# Reshaping a nanobody against a ribonuclease P protein

The target was the ribonuclease P protein component from Bacteroidia.

Target sequence: MKQRAFTFGKSEKLCSRKVIDKLFDRGEAFMAFPLRVQYLCDALPEDVQVQAMFSVSKRRFKRAVKRNLLKRRMREAYRLNKEPLLAVLKEKNKQAGIAFLFVSKEEMDYHSIEKAMKKAIQRLINEVQGL

Starting nanobody, numbered sequentially along the chain: QLQLQESGPGLVKPSETLSLTCTVSGGSVSNGIYYWSWIRQPPGKGLEWIGHIFSAVPPDYNPSLKNRVTISVDTSKNQFSLKLSSVTAADTAVYYCARSSFFTDEEDSRGQGTLVTVSS

Structure prediction before any mutation:
Amino acid sequence: MKQRAFTFGKSEKLCSRKVIDKLFDRGEAFMAFPLRVQYLCDALPEDVQVQAMFSVSKRRFKRAVKRNLLKRRMREAYRLNKEPLLAVLKEKNKQAGIAFLFVSKEEMDYHSIEKAMKKAIQRLINEVQGL
Amino acid sequence: QLQLQESGPGLVKPSETLSLTCTVSGGSVSNGIYYWSWIRQPPGKGLEWIGHIFSAVPPDYNPSLKNRVTISVDTSKNQFSLKLSSVTAADTAVYYCARSSFFTDEEDSRGQGTLVTVSS
Repeated sequence: MKQRAFTFGKSEKLCSRKVIDKLFDRGEAFMAFPLRVQYLCDALPEDVQVQAMFSVSKRRFKRAVKRNLLKRRMREAYRLNKEPLLAVLKEKNKQAGIAFLFVSKEEMDYHSIEKAMKKAIQRLINEVQGL
Repeated sequence: QLQLQESGPGLVKPSETLSLTCTVSGGSVSNGIYYWSWIRQPPGKGLEWIGHIFSAVPPDYNPSLKNRVTISVDTSKNQFSLKLSSVTAADTAVYYCARSSFFTDEEDSRGQGTLVTVSS
């Protein structure tokens, strides 16, 4: 039986229009280049600590293959590094919606994206701990 | 209903700074999904993108204008602004503010526009 630790599960995907609308209307943002991170600590429709989404601008990357590659890199970097953030949210009895937006004009490799994701996650941990 | 309204002086002297403000109503300049843009149309010519701002990201400007342009946001007044320094007659145009979404990359609203004439 496949373990959930190898996947970014369906319940962890930010898909709810209400949650997304509130996230971008009320959430806060910061930059961990090439990632613009929008987040909001608020209740989620699933019993998970975080629902996350990953997006790449069509303006900067016209080919779907490149956008999907960049999304996959961001999702994998999040999946491998998320556990300390989930632990802090669980300890605080909090949930969060998070959007990771790729804002570089240039394609970037996995290592560069993972370095930025680690910085983004640490910043999110710091923000959650100040609650 | 979202509305964008340009305001500012319609006449600017050469070498001075053109300054315009876009007032946003029916929506928030702080909404994190949107680009807030300035565009212009010189007489008899097509639309020219000046630049945009996207929250928490450094502004992005047309390379031909970037040394003279500043775009900023005032969240307390729900406005964003354009400053274009060292103007010449070539900067005479109708100036528009506009909004577009990060997800669709399509302009979904534009102001009525305001004519700015650069003349002595």

Every structure and binding effect described here was computed, not measured.

Mutant 1 combined N31Y and V57E. In the starting parent, N31 in CDR1 grazed target F24 and D25, while V57 in CDR2 rested against target M31 and R36. The modelled interface deteriorated sharply, leaving no reliable placement for the nanobody. Putting a charge beside methionine may have been costly, although either substitution could have been responsible.

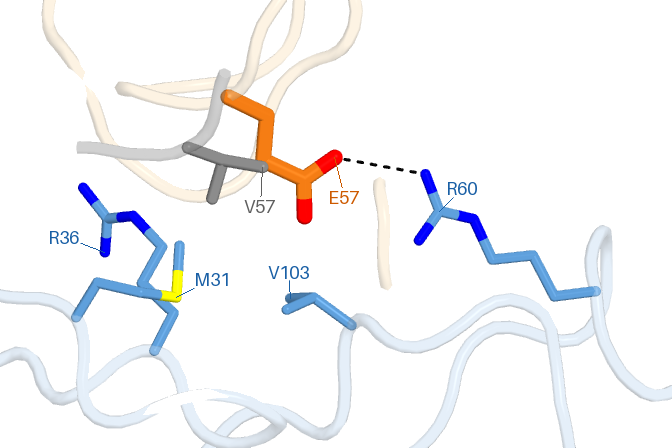
V57E near target M31, R36, R60 and V103, with the old side chain in gray, the new one in orange and target residues in blue. These views use one predicted model apiece and draw its polar contacts as dashes; the discussion ignores those that don't recur across predictions.

Mutant 2 paired N31D with Y35W in CDR1. N31 sat at the edge of the contact, and Y35 lay against target R59. The pair was predicted to be very harmful, and no dependable complex emerged. Aromatic rings often stack well on arginine, but tryptophan may have been too large here.

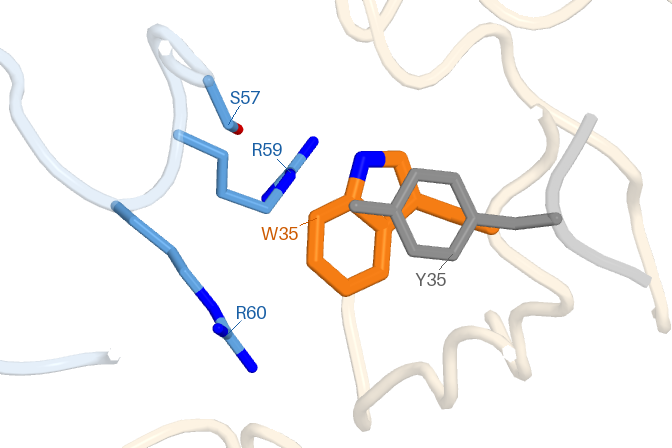
Y35W beside target S57, R59 and R60.

Mutant 3 carried S55Q and P58Y in CDR2. The backbone of binder S55 hydrogen-bonded to target R36, and P58 brushed target M31. The calculation strongly disfavored this mutant and could not settle on a binding mode. Glutamine retains the same backbone groups, so added bulk or the loss of proline's rigidity may have disturbed the loop.

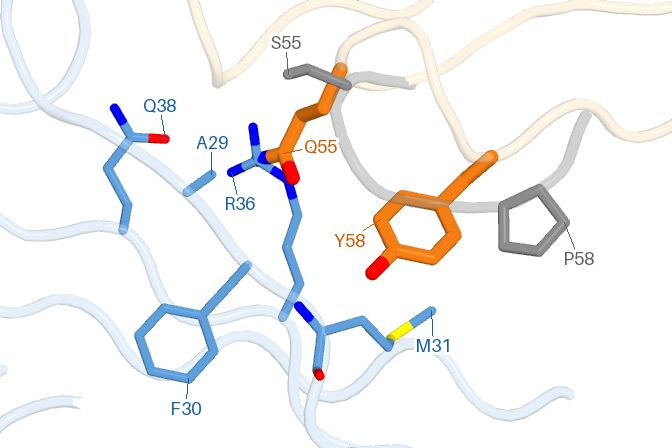
S55Q and P58Y, overlaid on the parent's pose, near target A29, F30, M31, R36 and Q38.

Mutant 4 introduced G32N and F54L. In CDR1, G32 made backbone hydrogen bonds to the target's F24 backbone and to its R36; in CDR2, F54 leaned on target R36 and L101. A much weaker binder was expected, with no trustworthy pose. Asparagine may not have fitted where glycine did, and leucine lacks a flat face to lay against arginine.

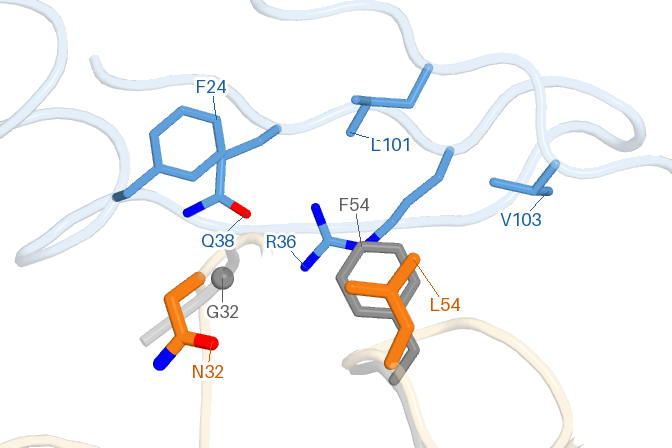
G32N and F54L with target F24, R36, L101 and V103.

Mutant 5 made the substitutions I33Q and F102M. I33 in CDR1 touched target F24, while binder F102 in CDR3 lay across target S55, V56, S57 and L101. The modelled interface deteriorated badly, and its geometry became uncertain. Both replacements are flexible and glutamine is polar, so they plausibly made poorer packing partners.

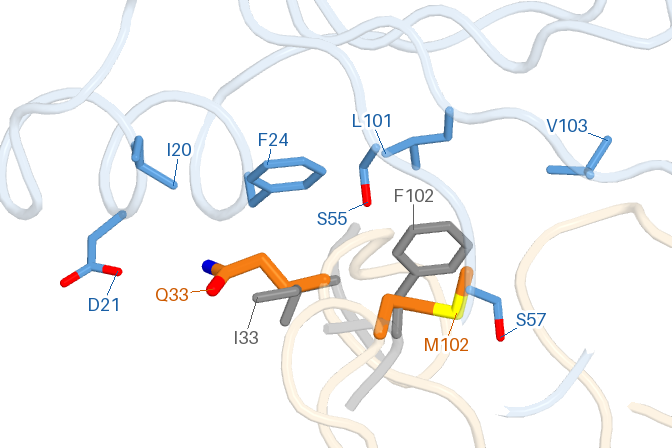
I33Q and F102M with target F24, S55, S57 and L101.

Mutant 6 placed two acids, G32D and S55E, at positions whose backbones hydrogen-bonded to target R36. They were predicted to be severely harmful, and the nanobody had no convincing placement. A nearby arginine does not guarantee a salt bridge: these positions may have needed small side chains to let the backbone approach.

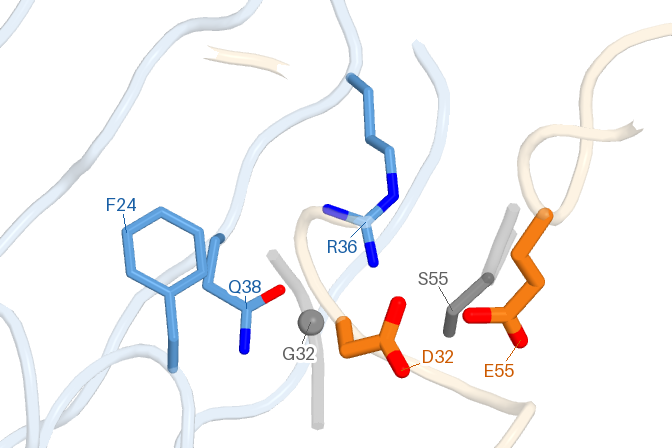
G32D and S55E near target F24, R36 and Q38.

Mutant 7 joined A56F to F102T. A56 in CDR2 contacted target strand residues A29 and F30, and binder F102 covered the patch around target V56 and L101. This combination was heavily disfavored by the calculation. With no credible complex to inspect, one guess was that threonine left too much of that patch uncovered, though the new ring at 56 could also have interfered.

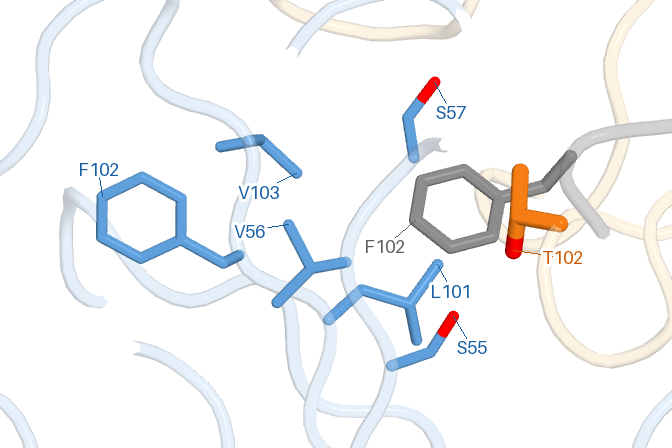
Binder F102T against target S55, V56, S57 and L101.

Mutant 8 combined I33A and S55P. I33 had rested on target F24, and binder S55 had held target R36 through its backbone. The modelled interface improved greatly, and this mutant became the parent. A33 and P55 kept those contacts, while binder Y35 gained a hydrogen bond to target S57 and binder H52 met target R59. Meanwhile, G32 lost its hydrogen bonds and A56 left target A29. The nanobody seemed to have reseated itself, perhaps because alanine needed less room, although proline could also have contributed.

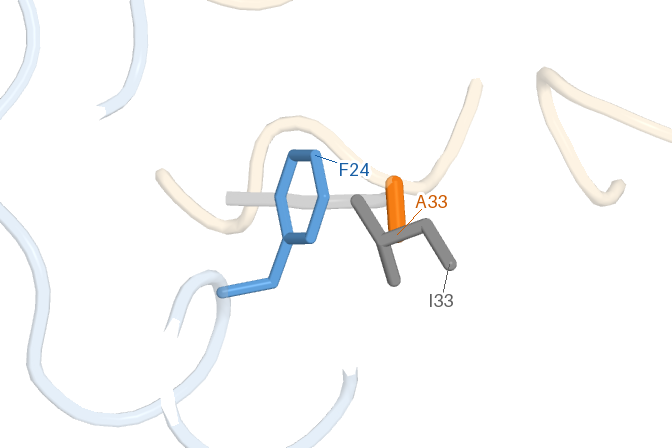
I33A beside target F24.

Mutant 9 carried Y35D and F102N. Y35 now hydrogen-bonded to target S57, part of the patch that binder F102 covered. The mutant was expected to bind far more weakly, and no well-defined complex formed in the prediction. Exchanging both rings for short polar groups probably removed too much packing surface.

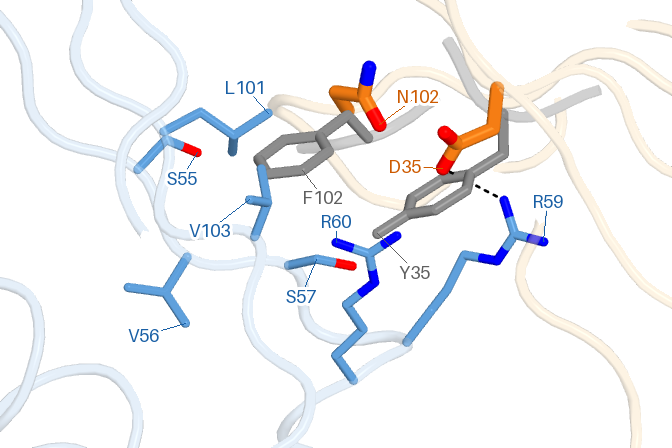
Y35D and F102N with target S55, V56, S57, R59 and L101.

Mutant 10 enlarged two residues through G32L and F103W. G32 only skimmed target F24, R36 and L101, whereas F103 in CDR3 nestled against target F24, M53, S55 and L101. The calculation disfavored the pair by a wide margin and gave no reliable pose. Either larger side chain might have held the surfaces apart.

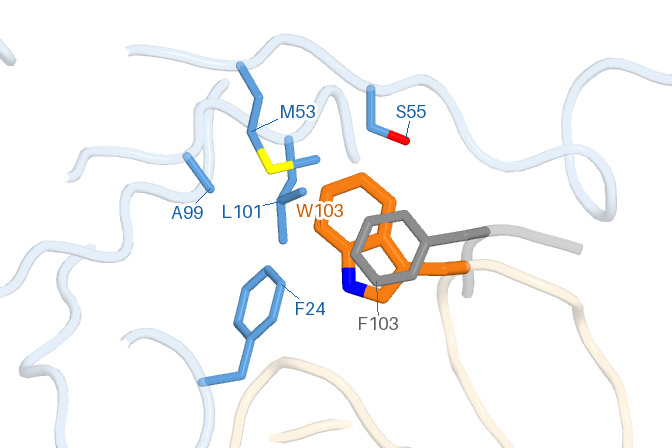
F103W among target F24, M53, S55 and L101.

Mutant 11 paired V57Y with F103S. In this parent V57 touched target V103, and F103 occupied the largely nonpolar patch around target M53. The substitutions were predicted to be highly harmful, leaving the binding mode unresolved. Serine probably could not replace the ring's hydrophobic contact, and tyrosine may have crowded CDR2.

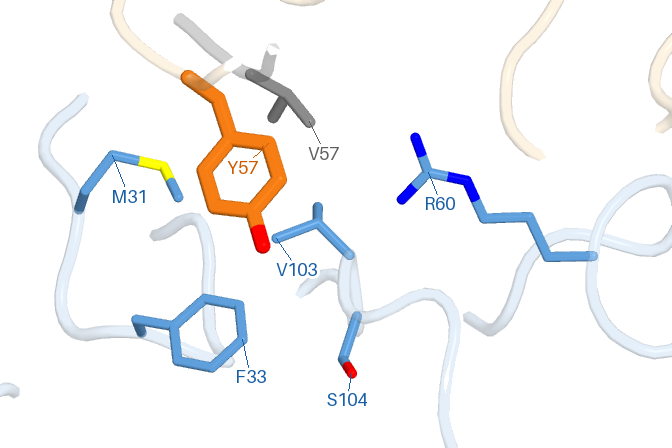
V57Y near target M31, F33, R60 and V103.

Mutant 12 introduced A56L and D105G. A56 by now made only glancing contact with target M31, while D105 in CDR3 lay against target R59 and formed a salt bridge with it. The modelled interface improved, and both substitutions were carried forward. L56 reached target A29, F30 and R36, whereas G105 scarcely met target K58 and R59. Leucine's added packing plausibly outweighed the lost salt bridge.

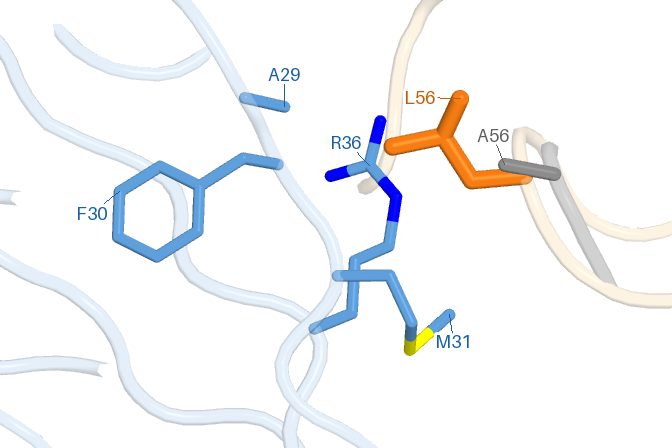
A56L with target A29, F30, M31 and R36.

Mutant 13 brought together Y35D and F103W. Y35 hydrogen-bonded to target S57 and leaned on R59; binder F103 contacted target F24, M53, S55 and L101. The result was expected to be a much weaker binder. D35 formed a salt bridge with target R59 but lost the S57 bond, and W103 retained only target F24 and L101. The new charge pair apparently could not make up for the poorer fit.

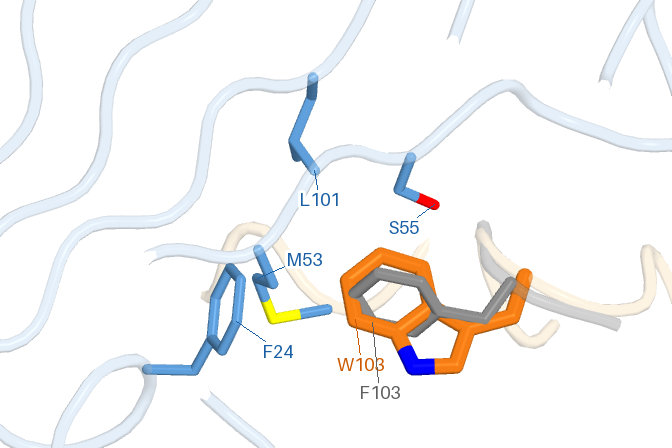
F103W beside target F24, M53, S55 and L101.

Mutant 14 installed two tyrosines, V57Y and F102Y. V57 had contacted target V103, and binder F102 had spanned target S55 to S57 and L101. The modelled interface deteriorated steeply, with no dependable arrangement remaining. Even an extra hydroxyl might have been awkward at 102, but V57Y, shared with mutant 11, could equally have explained the result.

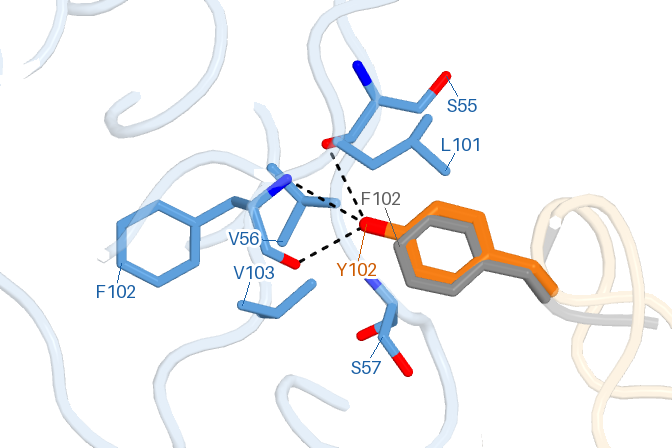
Binder F102Y against target S55, V56, S57 and L101.

Mutant 15 altered CDR2 with P55A and V57E. The P55 backbone hydrogen-bonded to target R36, and V57 sat on target V103. The calculation strongly disfavored the change. A55 touched target R36 without the hydrogen bond, and E57 lay against target M31 instead. Binder N31, F54 and L56 also lost their packing with target F24, L101 and A29, respectively, suggesting that the disturbance spread beyond the substituted positions.

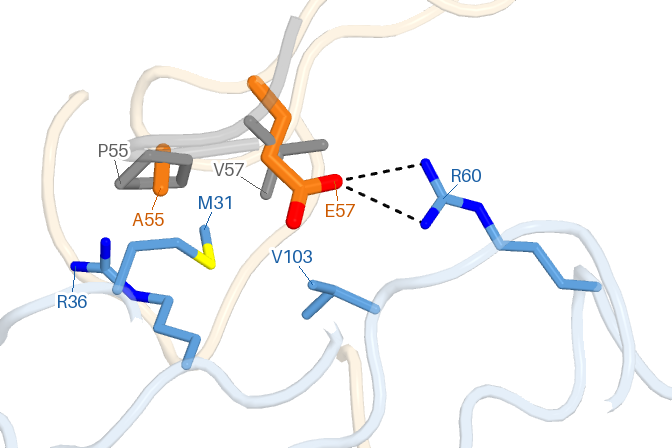
P55A and V57E near target M31, R36, R60 and V103.

Mutant 16 returned two positions to their starting residues with P55S and G105D. P55 held target R36 through its backbone, while G105 hardly engaged target K58 and R59. The pair was predicted to be helpful, making this the new parent. Binder S55 kept the backbone bond and added a side-chain hydrogen bond to target R36, and D105 formed salt bridges with target R59 and K62. These polar gains probably outweighed F54's lost contact with target L101.

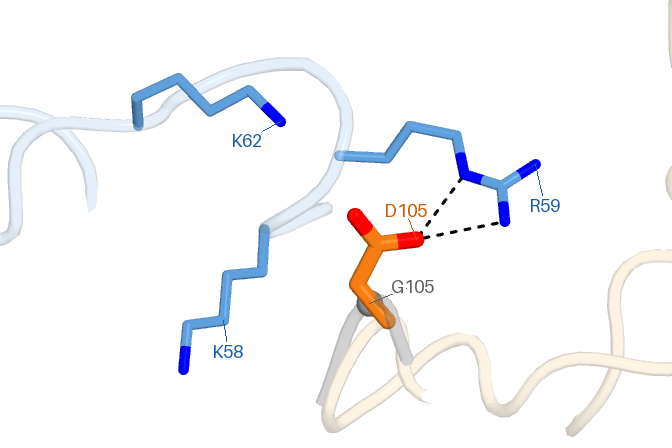
G105D beside target K58, R59 and K62.

Mutant 17 made two conservative substitutions, L56I and D105E. L56 rested on target A29, F30 and R36, and D105 paired with target R59 and K62. A far weaker binder was expected. I56 exchanged target R36 for M31, and binder S55 lost its backbone bond to R36. E105 hydrogen-bonded to target S57 and the K58 backbone but made no salt bridges. Branching and reach seemed to matter even with hydrophobicity and charge preserved.

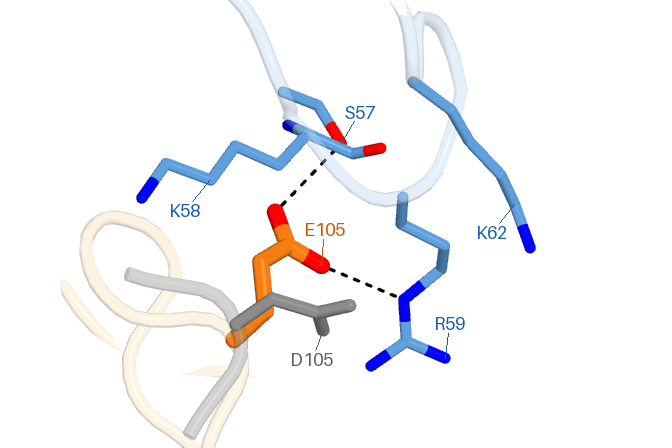
D105E with target S57, K58, R59 and K62.

Mutant 18 combined A33I and V57E, at positions touching target F24 and V103, respectively. The modelled interface deteriorated severely, and the nanobody could not be placed reliably. Isoleucine may have undone the reseating seen in mutant 8, while glutamate again put a charge at a nonpolar contact.

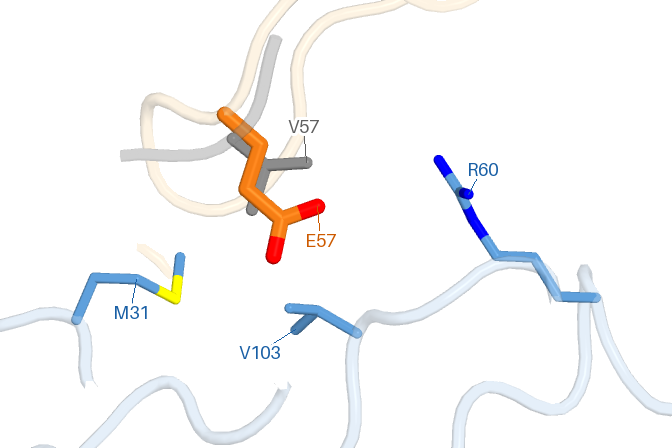
V57E, overlaid on the parent's pose, near target M31, R60 and V103.

The best design overall was mutant 16, which had a confidently modelled interface and was predicted to bind far better than the start. It differed from the start only by I33A and A56L, so that pair together accounted for the gain.

Final sequence: QLQLQESGPGLVKPSETLSLTCTVSGGSVSNGAYYWSWIRQPPGKGLEWIGHIFSLVPPDYNPSLKNRVTISVDTSKNQFSLKLSSVTAADTAVYYCARSSFFTDEEDSRGQGTLVTVSS

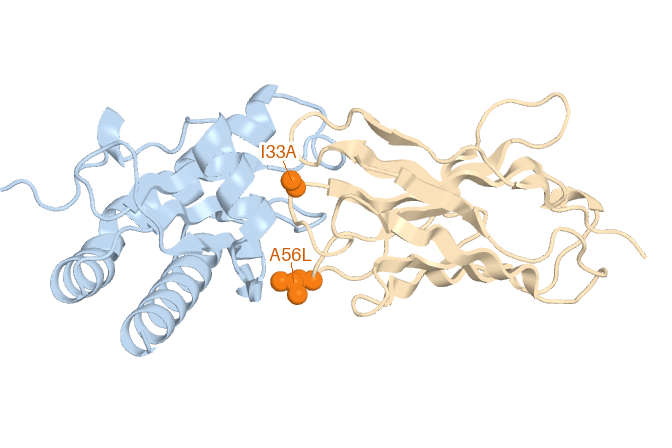
The whole final complex, with the target in pale blue, the binder in pale orange and the I33A and A56L side chains as orange spheres.

Against this target, the predictions favored aromatic packing on the nonpolar surface and well-placed polar partners for the basic residues. Binder F102 covered target S55 to S57 and L101, and binder F103 covered the patch around target F24 and M53. In CDR2, the favored set was F54 against target R36 and V103, serine at 55 to hydrogen-bond with R36, leucine at 56 to reach target A29 and F30, and a compact valine at 57. In CDR1, it was small residues at 32 and 33 near target F24, with Y35 bridging target S57 and R59. Binder H52 and S100 also hydrogen-bonded to target R59, while two aspartates supplied salt bridges: D60 to target R60 and K105, and D105 to target R59 and K62.

The calculation disfavored mutants that replaced the binder's interface aromatics, enlarged G32, put glutamate or tyrosine at 57, or combined isoleucine at 56 with glutamate at 105. Because the substitutions came in pairs, these cautions were firmest where they recurred with different partners, as at binder positions 32, 35, 57, 102 and 103.